The target was a bacterial VOC domain-containing protein, or possibly one domain of it, with this sequence: MFENSIMMATLPASDLERARRFWHDVLGLDPVRSDWGGDFYAVGGSGVLVYESQFAGTNKATALSIMTDDLDRDMAALRAKGVAFHDYDLPGLTTTDGVVDMDGERGAWFDDSEGNIIALAQPTRVTMDEARGMLSAAGA

The starting design was a helical minibinder of 83 residues: GYYAEARREILSVLEEFMRREGLSEAEKREFLRENAGDVEELIQFVKRKKEAGQRLTMHELLGVLLDAQDLVEEFARRKAAER

Predicted structure:
Amino acid sequence: MFENSIMMATLPASDLERARRFWHDVLGLDPVRSDWGGDFYAVGGSGVLVYESQFAGTNKATALSIMTDDLDRDMAALRAKGVAFHDYDLPGLTTTDGVVDMDGERGAWFDDSEGNIIALAQPTRVTMDEARGMLSAAGA
Amino acid sequence: GYYAEARREILSVLEEFMRREGLSEAEKREFLRENAGDVEELIQFVKRKKEAGQRLTMHELLGVLLDAQDLVEEFARRKAAER
């Protein structure tokens, strides 16, 4: 099933123009299309459609996860753009300078302009080249 | 077994959140009675991961902890409003 299909993530925005400014100013991305019911972004071989919804920011689950090859570099770049990372002090999950270190990955969480929780995750047992290779093989 | 382990872990987490909210022992008992269904759902989720031989991912762990925290905070807000 889906051998001739493309999957994309969908993110809600209560103010689509505010979301567009965040994607542009903070993430460095512009929509490649805006007539599919929102703004569509092409990112690293994946797609994200940002669409208007009054329910933006109401979900406490991670809405989008970005796999990075260098968590510290990307956190610094986002901080320079004004992003604040969540500091968690929960039983069994404590961040240090916004970073949780778990077996096999390091991660951090921030909000987009719409209150969606976005994760940065750096796998520590797989390189980015290996991860991309796995996605290409699964797509055969 | 796995249920007992998951229950101990979930109750330990809830006890810490209730302690942070300053709930009395009577209020802690009331919380557990009122939220028994939701607490059981958290226990079952962790139990299923243990049965599968899996650790929680960072996303799953955060989700469980925030759900537990929200249950306690919602209860605490209601109790504060009753005072």
């Amino acid at each position: 099933m889906f051998e001739n299909s493309i999957m994309m993530a969908t993110l809600p925005a209560s103010d689509l123009e505010r979301a567009r400014r965040f994607w542009h100013d903070v993430l460095g991305l512009d929509p490649v299309r805006s007539d599919w019911g929102g703004d569509f972004y092409a990112v690293g071989g994946s797609g994200v459609l940002v669409y208007e919804s009054q329910f933006a920011g109401t979900n406490k689950a991670t809405a989008l996860s970005i796999m990075t090859d260098d968590l510290d570099r990307d956190m610094a770049a986002l901080r320079a753009k004004g992003v604040a990372f969540h500091d968690y002090d929960l039983p069994g999950l404590t961040t240090t300078d916004g970073v949780v270190d778990m077996d096999g990955e390091r991660g951090a969480w921030f909000d987009d302009s719409e209150g969606n929780i976005i994760a940065l995750a750096q796998p520590t047992r797989v390189t980015m080249d290996e991860a991309r290779g796995m996605l290409s093989a699964a797509g055969a | 077994g796995y249920y007992a382990e998951a229950r101990r872990e979930i109750l330990s987490v809830l006890e810490e959140f209730m302690r942070r909210e300053g709930l009395s022992e009577a209020e802690k008992r009331e919380f557990l009675r009122e939220n028994a269904g939701d607490v059981e759902e958290l226990i079952q989720f962790v139990k299923r991961k243990k049965e599968a031989g899996q650790r929680l991912t960072m996303h799953e762990l955060l989700g469980v902890l925030l759900d537990a925290q929200d249950l306690v905070e919602e209860f605490a807000r209601r109790k504060a409003a009753e005072r």

The site combined part of the target's β-sheet with the loops beside it. One target loop, running from Tyr88 to Leu93, offered a largely hydrophobic surface. From the binder's first helix, Val13, Glu16 and Phe17 gathered around Pro91 of this loop, Phe17 also reached Leu90, and Arg20 made a hydrogen bond to the backbone of Asp89.

The binder's third helix spanned the loop and the strands. Its Leu65 lay against the loop, its Leu61 and Leu62 bridged from the loop to the target's Met102 and Trp109 respectively, and its Met58 rested on the strands. All the structures and binding effects described here came from computation, and none from experiment. Each variant was compared with the reference, meaning the best design up to that point, which at first was the starting design.

The first swap, Leu62→Tyr, was predicted to bind far more weakly. The leucine had sat among the target's Tyr88, Leu93 and Trp109, and with tyrosine in its place the binder could not be positioned reliably. There were therefore no new contacts to read, but a long, rigid ring with a polar tip was probably a poor fit between two aromatic residues of the target.

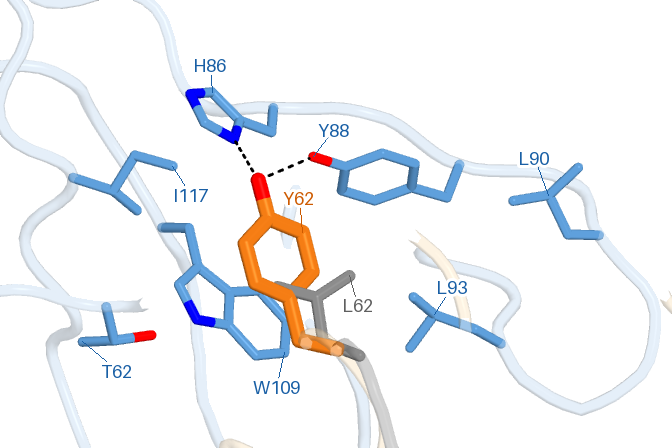
Binder Leu62→Tyr is shown with the old side chain in gray, the new one in orange, and target residues including Tyr88, Leu93 and Trp109 in blue. These views use one predicted model apiece and draw its polar contacts as dashes; the text goes by what most predictions agree on, which may be fewer bonds.

Leu65→Phe, one turn along the same helix, scored far below the reference. Leucine had nestled against Leu90, Pro91 and Leu93 of the target loop, whereas the variant had no dependable binding arrangement. Both side chains are hydrophobic, which suggested that the difficulty lay in the size or flat shape of the ring.

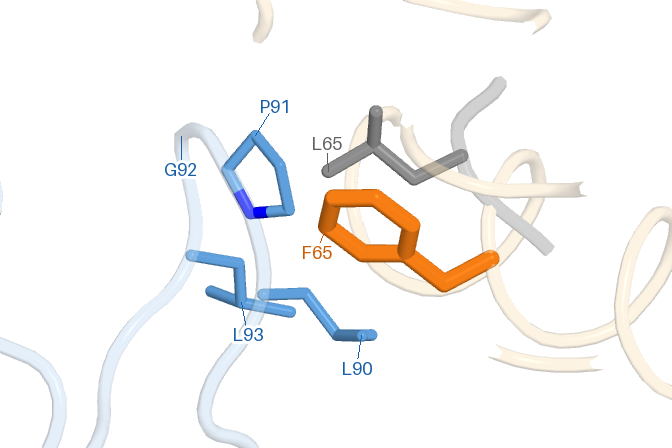
Binder Leu65→Phe is shown beside target Leu90, Pro91, Gly92 and Leu93.

Met58→Trp was computed to be unfavorable. Methionine had stretched across the target's Met102, Glu105, Gly107 and Trp109. A glycine in a strand leaves a hollow among its larger neighbors, and a slim, flexible chain can follow that hollow. The broad indole may have been unable to, although the modelled complex was too uncertain to show this.

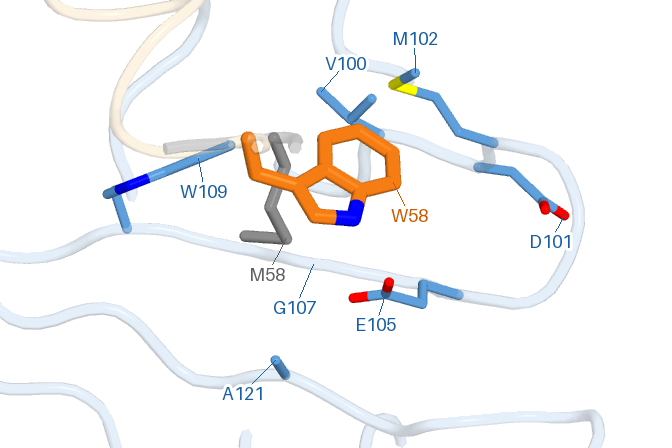
Binder Met58→Trp is shown with target Met102, Glu105, Gly107 and Trp109.

At the same position, Met58→Arg also scored below the reference. Arginine is long and flexible and could in principle pair with the target's Glu105, yet no convincing complex emerged. Burying a charge where methionine had touched the target's Met102 and Trp109 plausibly cost more than such a pairing could return.

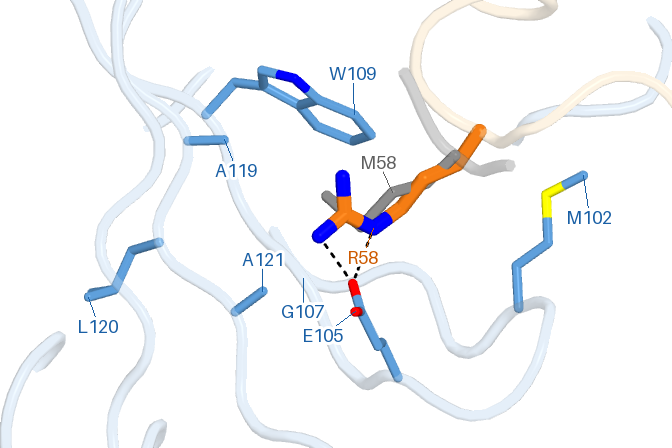
Binder Met58→Arg is shown near target Met102, Glu105 and Trp109.

The Met58→Val variant was predicted to bind more weakly, and its placement on the target was again unresolved. Valine kept the position hydrophobic, but it is short and branches next to the backbone, so it probably could not cover the stretch of sheet that methionine had reached.

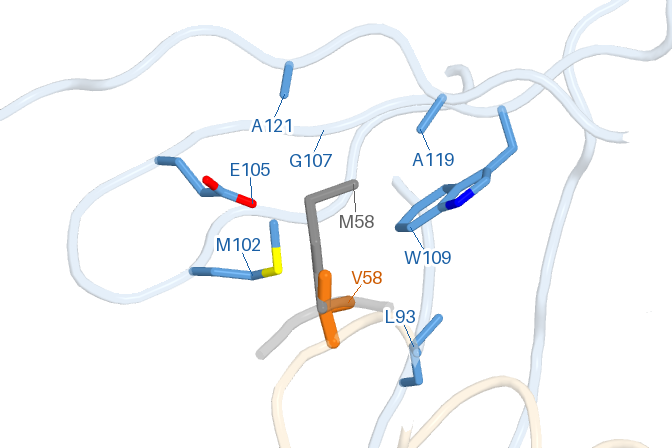
Binder Met58→Val is shown with target Met102, Gly107 and Trp109.

Leu61→Met scored about level with the reference and was not kept. Leucine had contacted the target's Leu93 and Met102, while methionine held only Leu93. The position appeared to tolerate another hydrophobic side chain of similar volume, even with somewhat different packing.

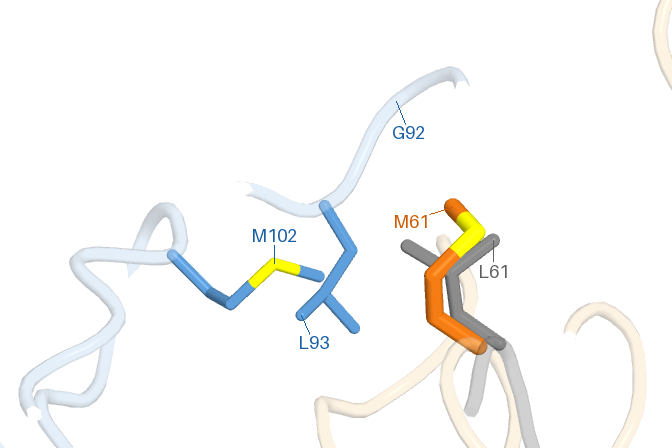
Binder Leu61→Met is shown beside target Gly92, Leu93 and Met102.

Farther along the third helix, Asp70→Ser was computed to be roughly neutral. Aspartate and serine each only grazed the target's Lys60, so the negative charge seemed to contribute little. A hydrogen bond appeared elsewhere, between binder His59 and target Ser65, but brought no overall gain, and the starting design remained the reference.

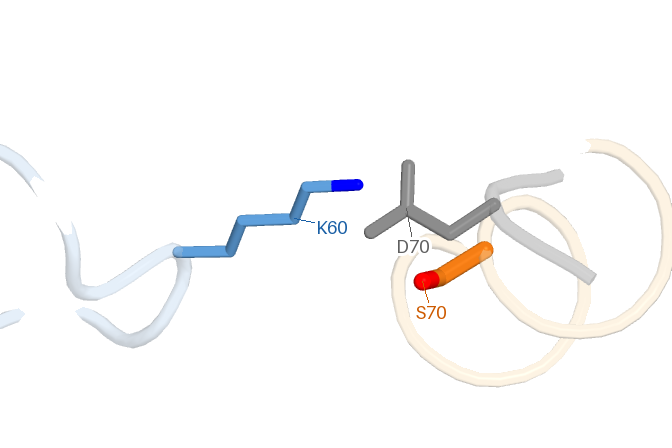
Binder Asp70→Ser is shown next to target Lys60.

In the first helix, Phe17→Trp was predicted to bind much more weakly. The phenyl ring had leaned on the target's Leu90 and Pro91, and the tryptophan variant yielded no trustworthy model of the complex. The larger double ring may have crowded the loop or disturbed the packing of the binder's own helices.

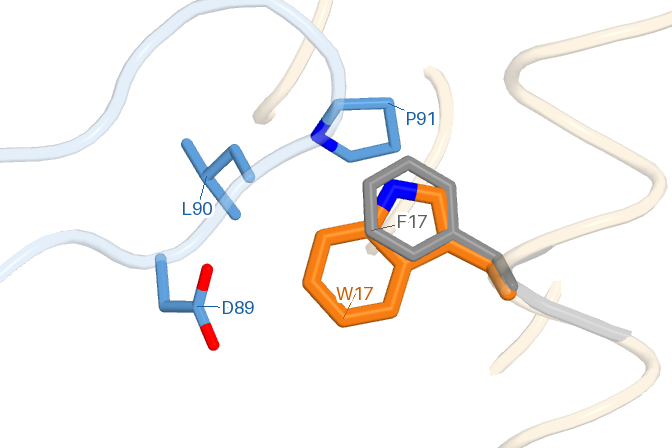
Binder Phe17→Trp is shown with the variant superimposed on the earlier design's pose, near target Asp89, Leu90 and Pro91.

Leu62→Ile scored below the reference, although the two residues are isomers. How the variant sat on the target was unclear, so any explanation was tentative. Moving the branch closer to the backbone may have spoiled leucine's fit among the target's Tyr88, Leu93 and Trp109, and such β-branched residues also tend to suit helices less well.

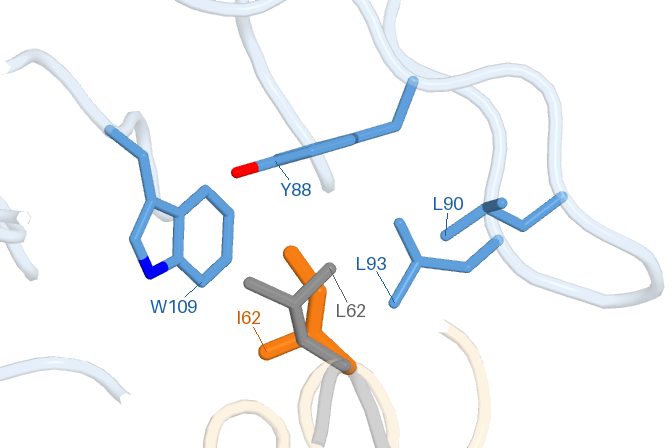
Binder Leu62→Ile is shown among target Tyr88, Leu90, Leu93 and Trp109.

The His59→Tyr variant was predicted to bind more tightly and became the new reference. From the third helix, histidine had only brushed the target's Thr62, Ser65, Trp109 and Ala119. Tyrosine settled against Thr62, Ser65 and Ala119 and formed a hydrogen bond with that serine. Its greater reach probably suited this partly polar patch, with the ring providing a packing surface and the hydroxyl a polar partner. Tyr59 was carried forward.

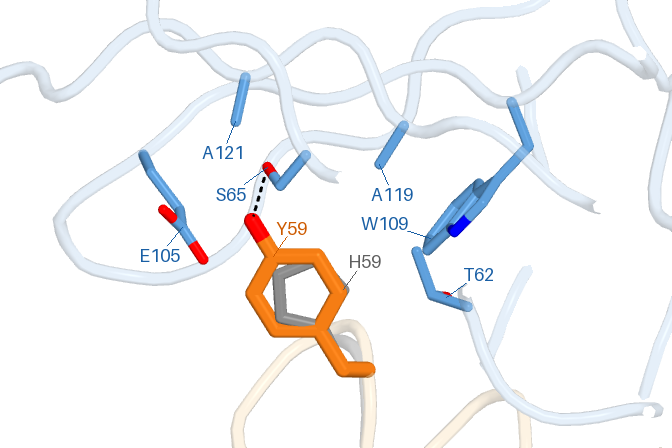
Binder His59→Tyr is shown with target Thr62, Ser65, Trp109 and Ala119.

On this background, Leu65→Ala was computed to be strongly unfavorable. Where leucine had covered the target's Leu90, Pro91 and Leu93, alanine scarcely reached the two leucines. The effects spread: binder Phe17 lost target Pro91, binder Leu62 lost target Leu93, and binder Glu16 moved from Pro91 to Leu90, while binder Ser12 picked up Pro91. The bulk of Leu65 thus seemed to help seat the loop against both helices.

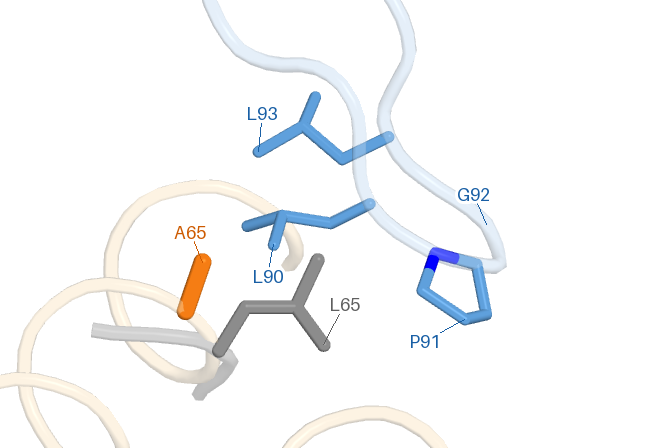
Binder Leu65→Ala is shown against the target loop from Leu90 to Leu93.

Phe17→Leu scored above the reference. The smaller side chain kept the target's Pro91 and gave up Leu90, and new contacts formed elsewhere: the binder's Arg20, Arg55 and Gln69 met the target's Pro91, Asp103 and Leu90, respectively. Trimming the ring may have let the binder settle more closely, a reading consistent with the poor result for the larger tryptophan. The benefit was easy to miss by looking at the swapped residue alone. Leu17 joined Tyr59 in the reference.

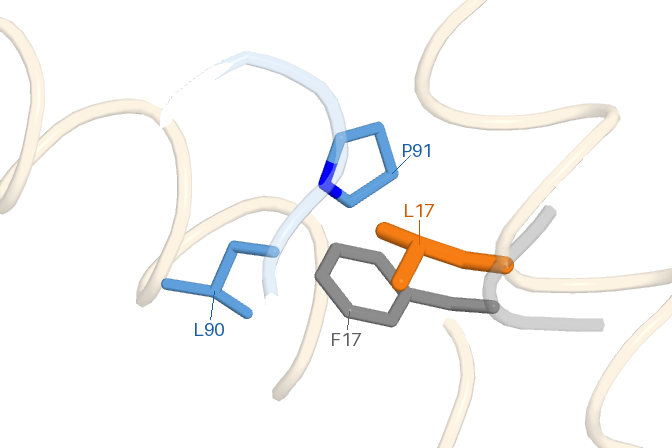
Binder Phe17→Leu is shown beside target Leu90 and Pro91.

With Met58→Ile, the design was predicted to bind far more weakly. In the current reference, methionine lay on the target's Glu105, Gly107, Trp109 and Ala121. Isoleucine retained Glu105 and Trp109 and added Met102, but lost Gly107 and Ala121, and a new contact between binder Leu66 and target Tyr88 did not compensate. Taken with tryptophan, arginine and valine, this suggested that the hollow over those small residues called for a long, unbranched, uncharged chain.

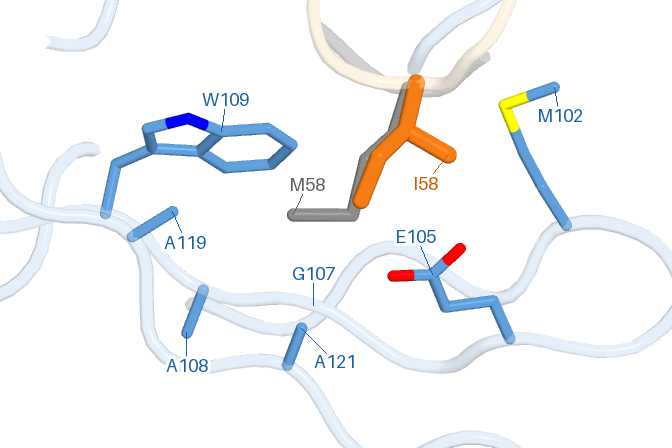
Binder Met58→Ile is shown with target Met102, Glu105, Gly107, Trp109 and Ala121.

Leu61→Ser scored far below the reference. Leucine's packing against the target's Leu93 and Met102 dwindled to a glancing touch. Since methionine had been tolerated here, the likely requirement was hydrophobic bulk, which a small polar side chain could not supply.

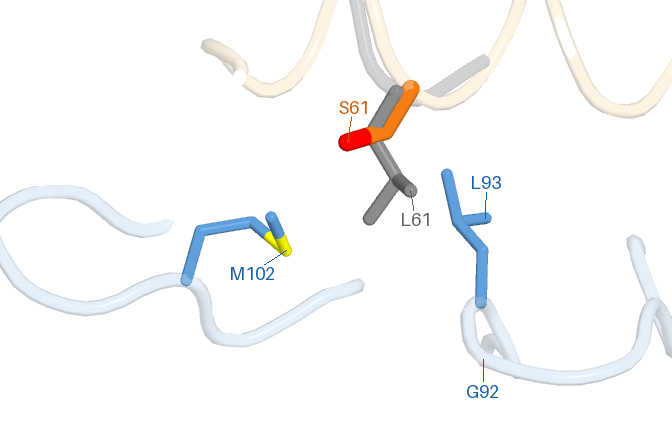
Binder Leu61→Ser is shown near target Gly92, Leu93 and Met102.

Leu65→Phe, now made alongside Tyr59 and Leu17, was again computed to be unfavorable, though by a smaller margin. This time the contacts could be read. The ring kept the target's Leu90 and Leu93 and reached Tyr88, but left Pro91. The binder's Leu17 and Arg20 also lost Pro91, its Glu16 and Leu17 gained Leu90, and its Arg55 parted from target Asp103. The ring appeared to shift the loop out of its former alignment with the first helix.

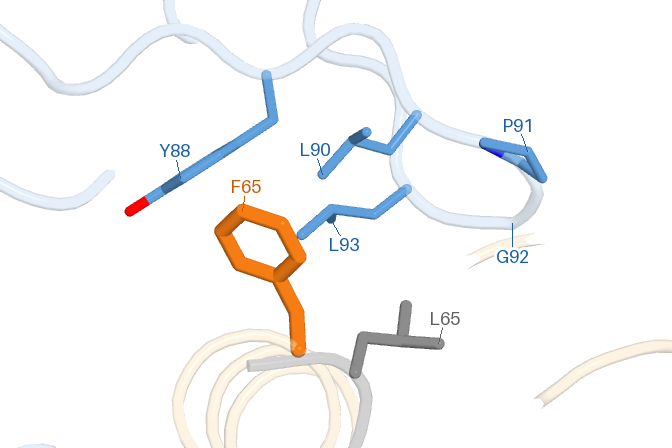
Binder Leu65→Phe is shown with target Tyr88, Leu90, Pro91 and Leu93.

The Leu62→Val variant was predicted to bind much more weakly. Valine still touched the target's Tyr88 and Trp109 but fell short of Leu93. The binder's Glu16, Leu17 and Arg20 all lost target Pro91, with the first two moving onto Leu90, and binder Met58 gained target Val100. Shortening one central side chain seemed to rearrange much of the interface. Leucine had now outscored a larger residue, an isomer and a smaller residue at this position.

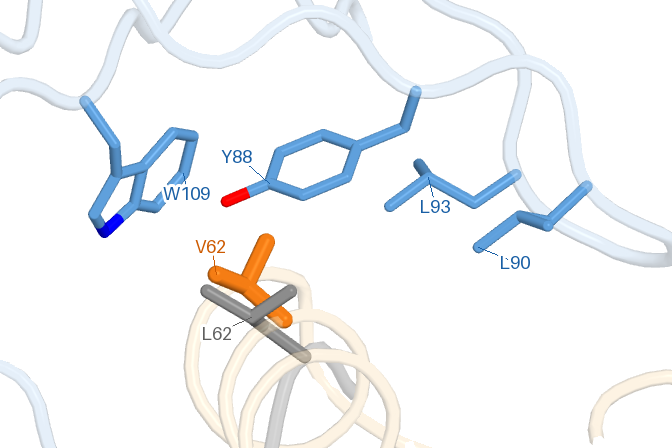
Binder Leu62→Val is shown among target Tyr88, Leu90, Leu93 and Trp109.

Leu65→Tyr scored below the reference. Like phenylalanine, tyrosine held the target's Leu90 and Leu93 while losing Pro91. The binder's Leu17 and Arg20 again came away from that proline, and its Met58 lost target Ala121. New contacts from binder Ser12 to Pro91 and from binder Glu16 and Leu17 to Leu90 did not make up the difference. With alanine and both rings disfavored, leucine's intermediate size looked best matched to the loop.

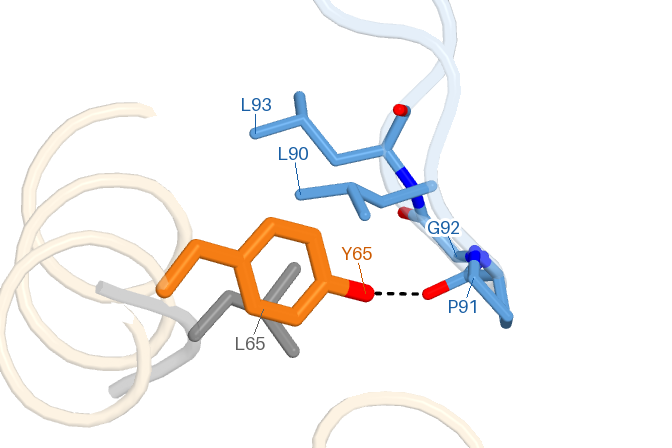
Binder Leu65→Tyr is shown beside target Leu90, Pro91, Gly92 and Leu93.

Gly63→Asn was computed to be favorable, and Asn63 was added to the reference. Glycine had made no consistent contact with the target, and asparagine only skimmed the target's Lys60 and Ala61. Elsewhere, binder Leu65 gained target Gly92, while binder Asp70 lost its contact with Lys60. These small changes did not clearly explain the gain. One possibility was that replacing a flexible glycine steadied the third helix, which bore most of the interface.

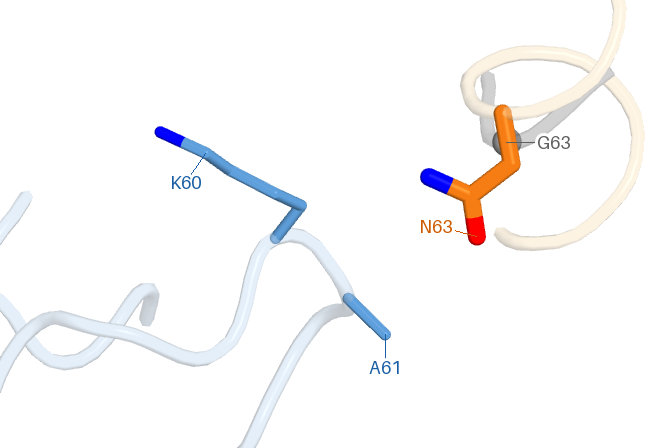
Binder Gly63→Asn is shown next to target Lys60 and Ala61.

The Tyr59→Met variant was predicted to bind more weakly, so tyrosine stayed. Methionine kept the contact with the target's Thr62 but lost both the packing and the hydrogen bond at the target's Ser65. Binder Met58 gained target Val100 and Arg106, while binder Leu65 lost target Gly92. As in the comparison with histidine, tyrosine's advantage seemed to come from combining close packing with a hydrogen bond, although these swaps did not separate the two contributions.

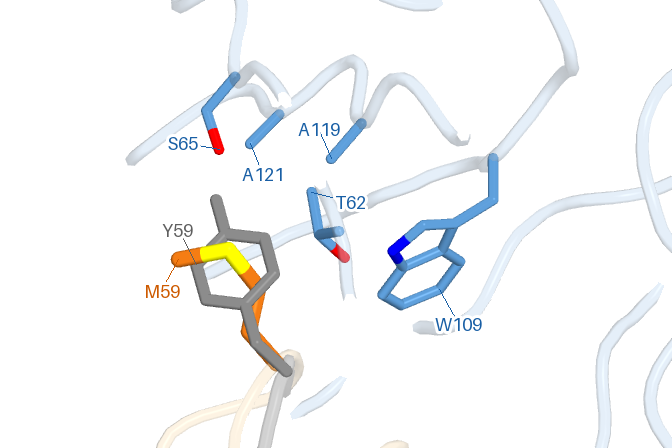
Binder Tyr59→Met is shown with target Thr62, Ser65, Trp109 and Ala119.

The best design overall carried Phe17→Leu, His59→Tyr and Gly63→Asn. It scored far above the starting design, and its interface was predicted with confidence. Its sequence was: GYYAEARREILSVLEELMRREGLSEAEKREFLRENAGDVEELIQFVKRKKEAGQRLTMYELLNVLLDAQDLVEEFARRKAAER

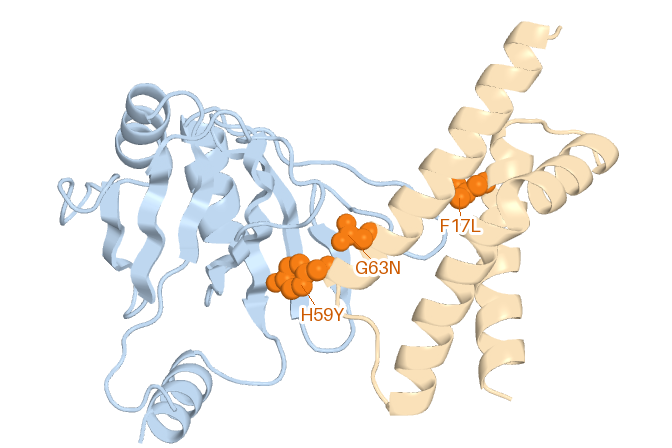
The whole final complex is shown with the target in pale blue, the binder in pale orange, and the side chains that differ from the start as orange spheres.

For this target, the predictions favored a helix presenting closely fitted, nonaromatic hydrophobic side chains to the strands and the Tyr88–Leu93 loop. Binder position 58 did best with methionine, lying over the target's Gly107 between Met102, Glu105 and Trp109. Position 62 preferred leucine among the target's Tyr88, Leu93 and Trp109, as did position 65 against the stretch from Leu90 to Leu93. Position 61 accepted leucine or methionine. Beside this core, the predictions favored tyrosine at binder position 59, packed against the target's Thr62 and hydrogen-bonded to its Ser65, and asparagine over glycine at binder position 63, for less certain reasons.

On the first helix, the favored arrangement surrounded the target's Pro91 with Val13, Glu16, Arg20 and a leucine, in preference to an aromatic ring, at position 17. The final model also placed binder Leu66 and Gln69 on target Leu90, with salt bridges from binder Arg20 to target Asp89 and from binder Arg55 to target Asp103. Arg55 sat close to the like-charged target Arg125 as well. No swap tested those four binder residues directly, so their worth remained open.

The predictions argued against aromatic rings at binder positions 62 and 65, against tryptophan at 17 and 58, against β-branched residues at 58 and 62, against arginine at 58, and against small side chains at 61 and 65. Several disfavored swaps in the third helix also loosened the first helix's hold on the target's Pro91. The designs expected to bind most tightly kept both helices around that proline while the methionine and tyrosine covered the neighboring strands.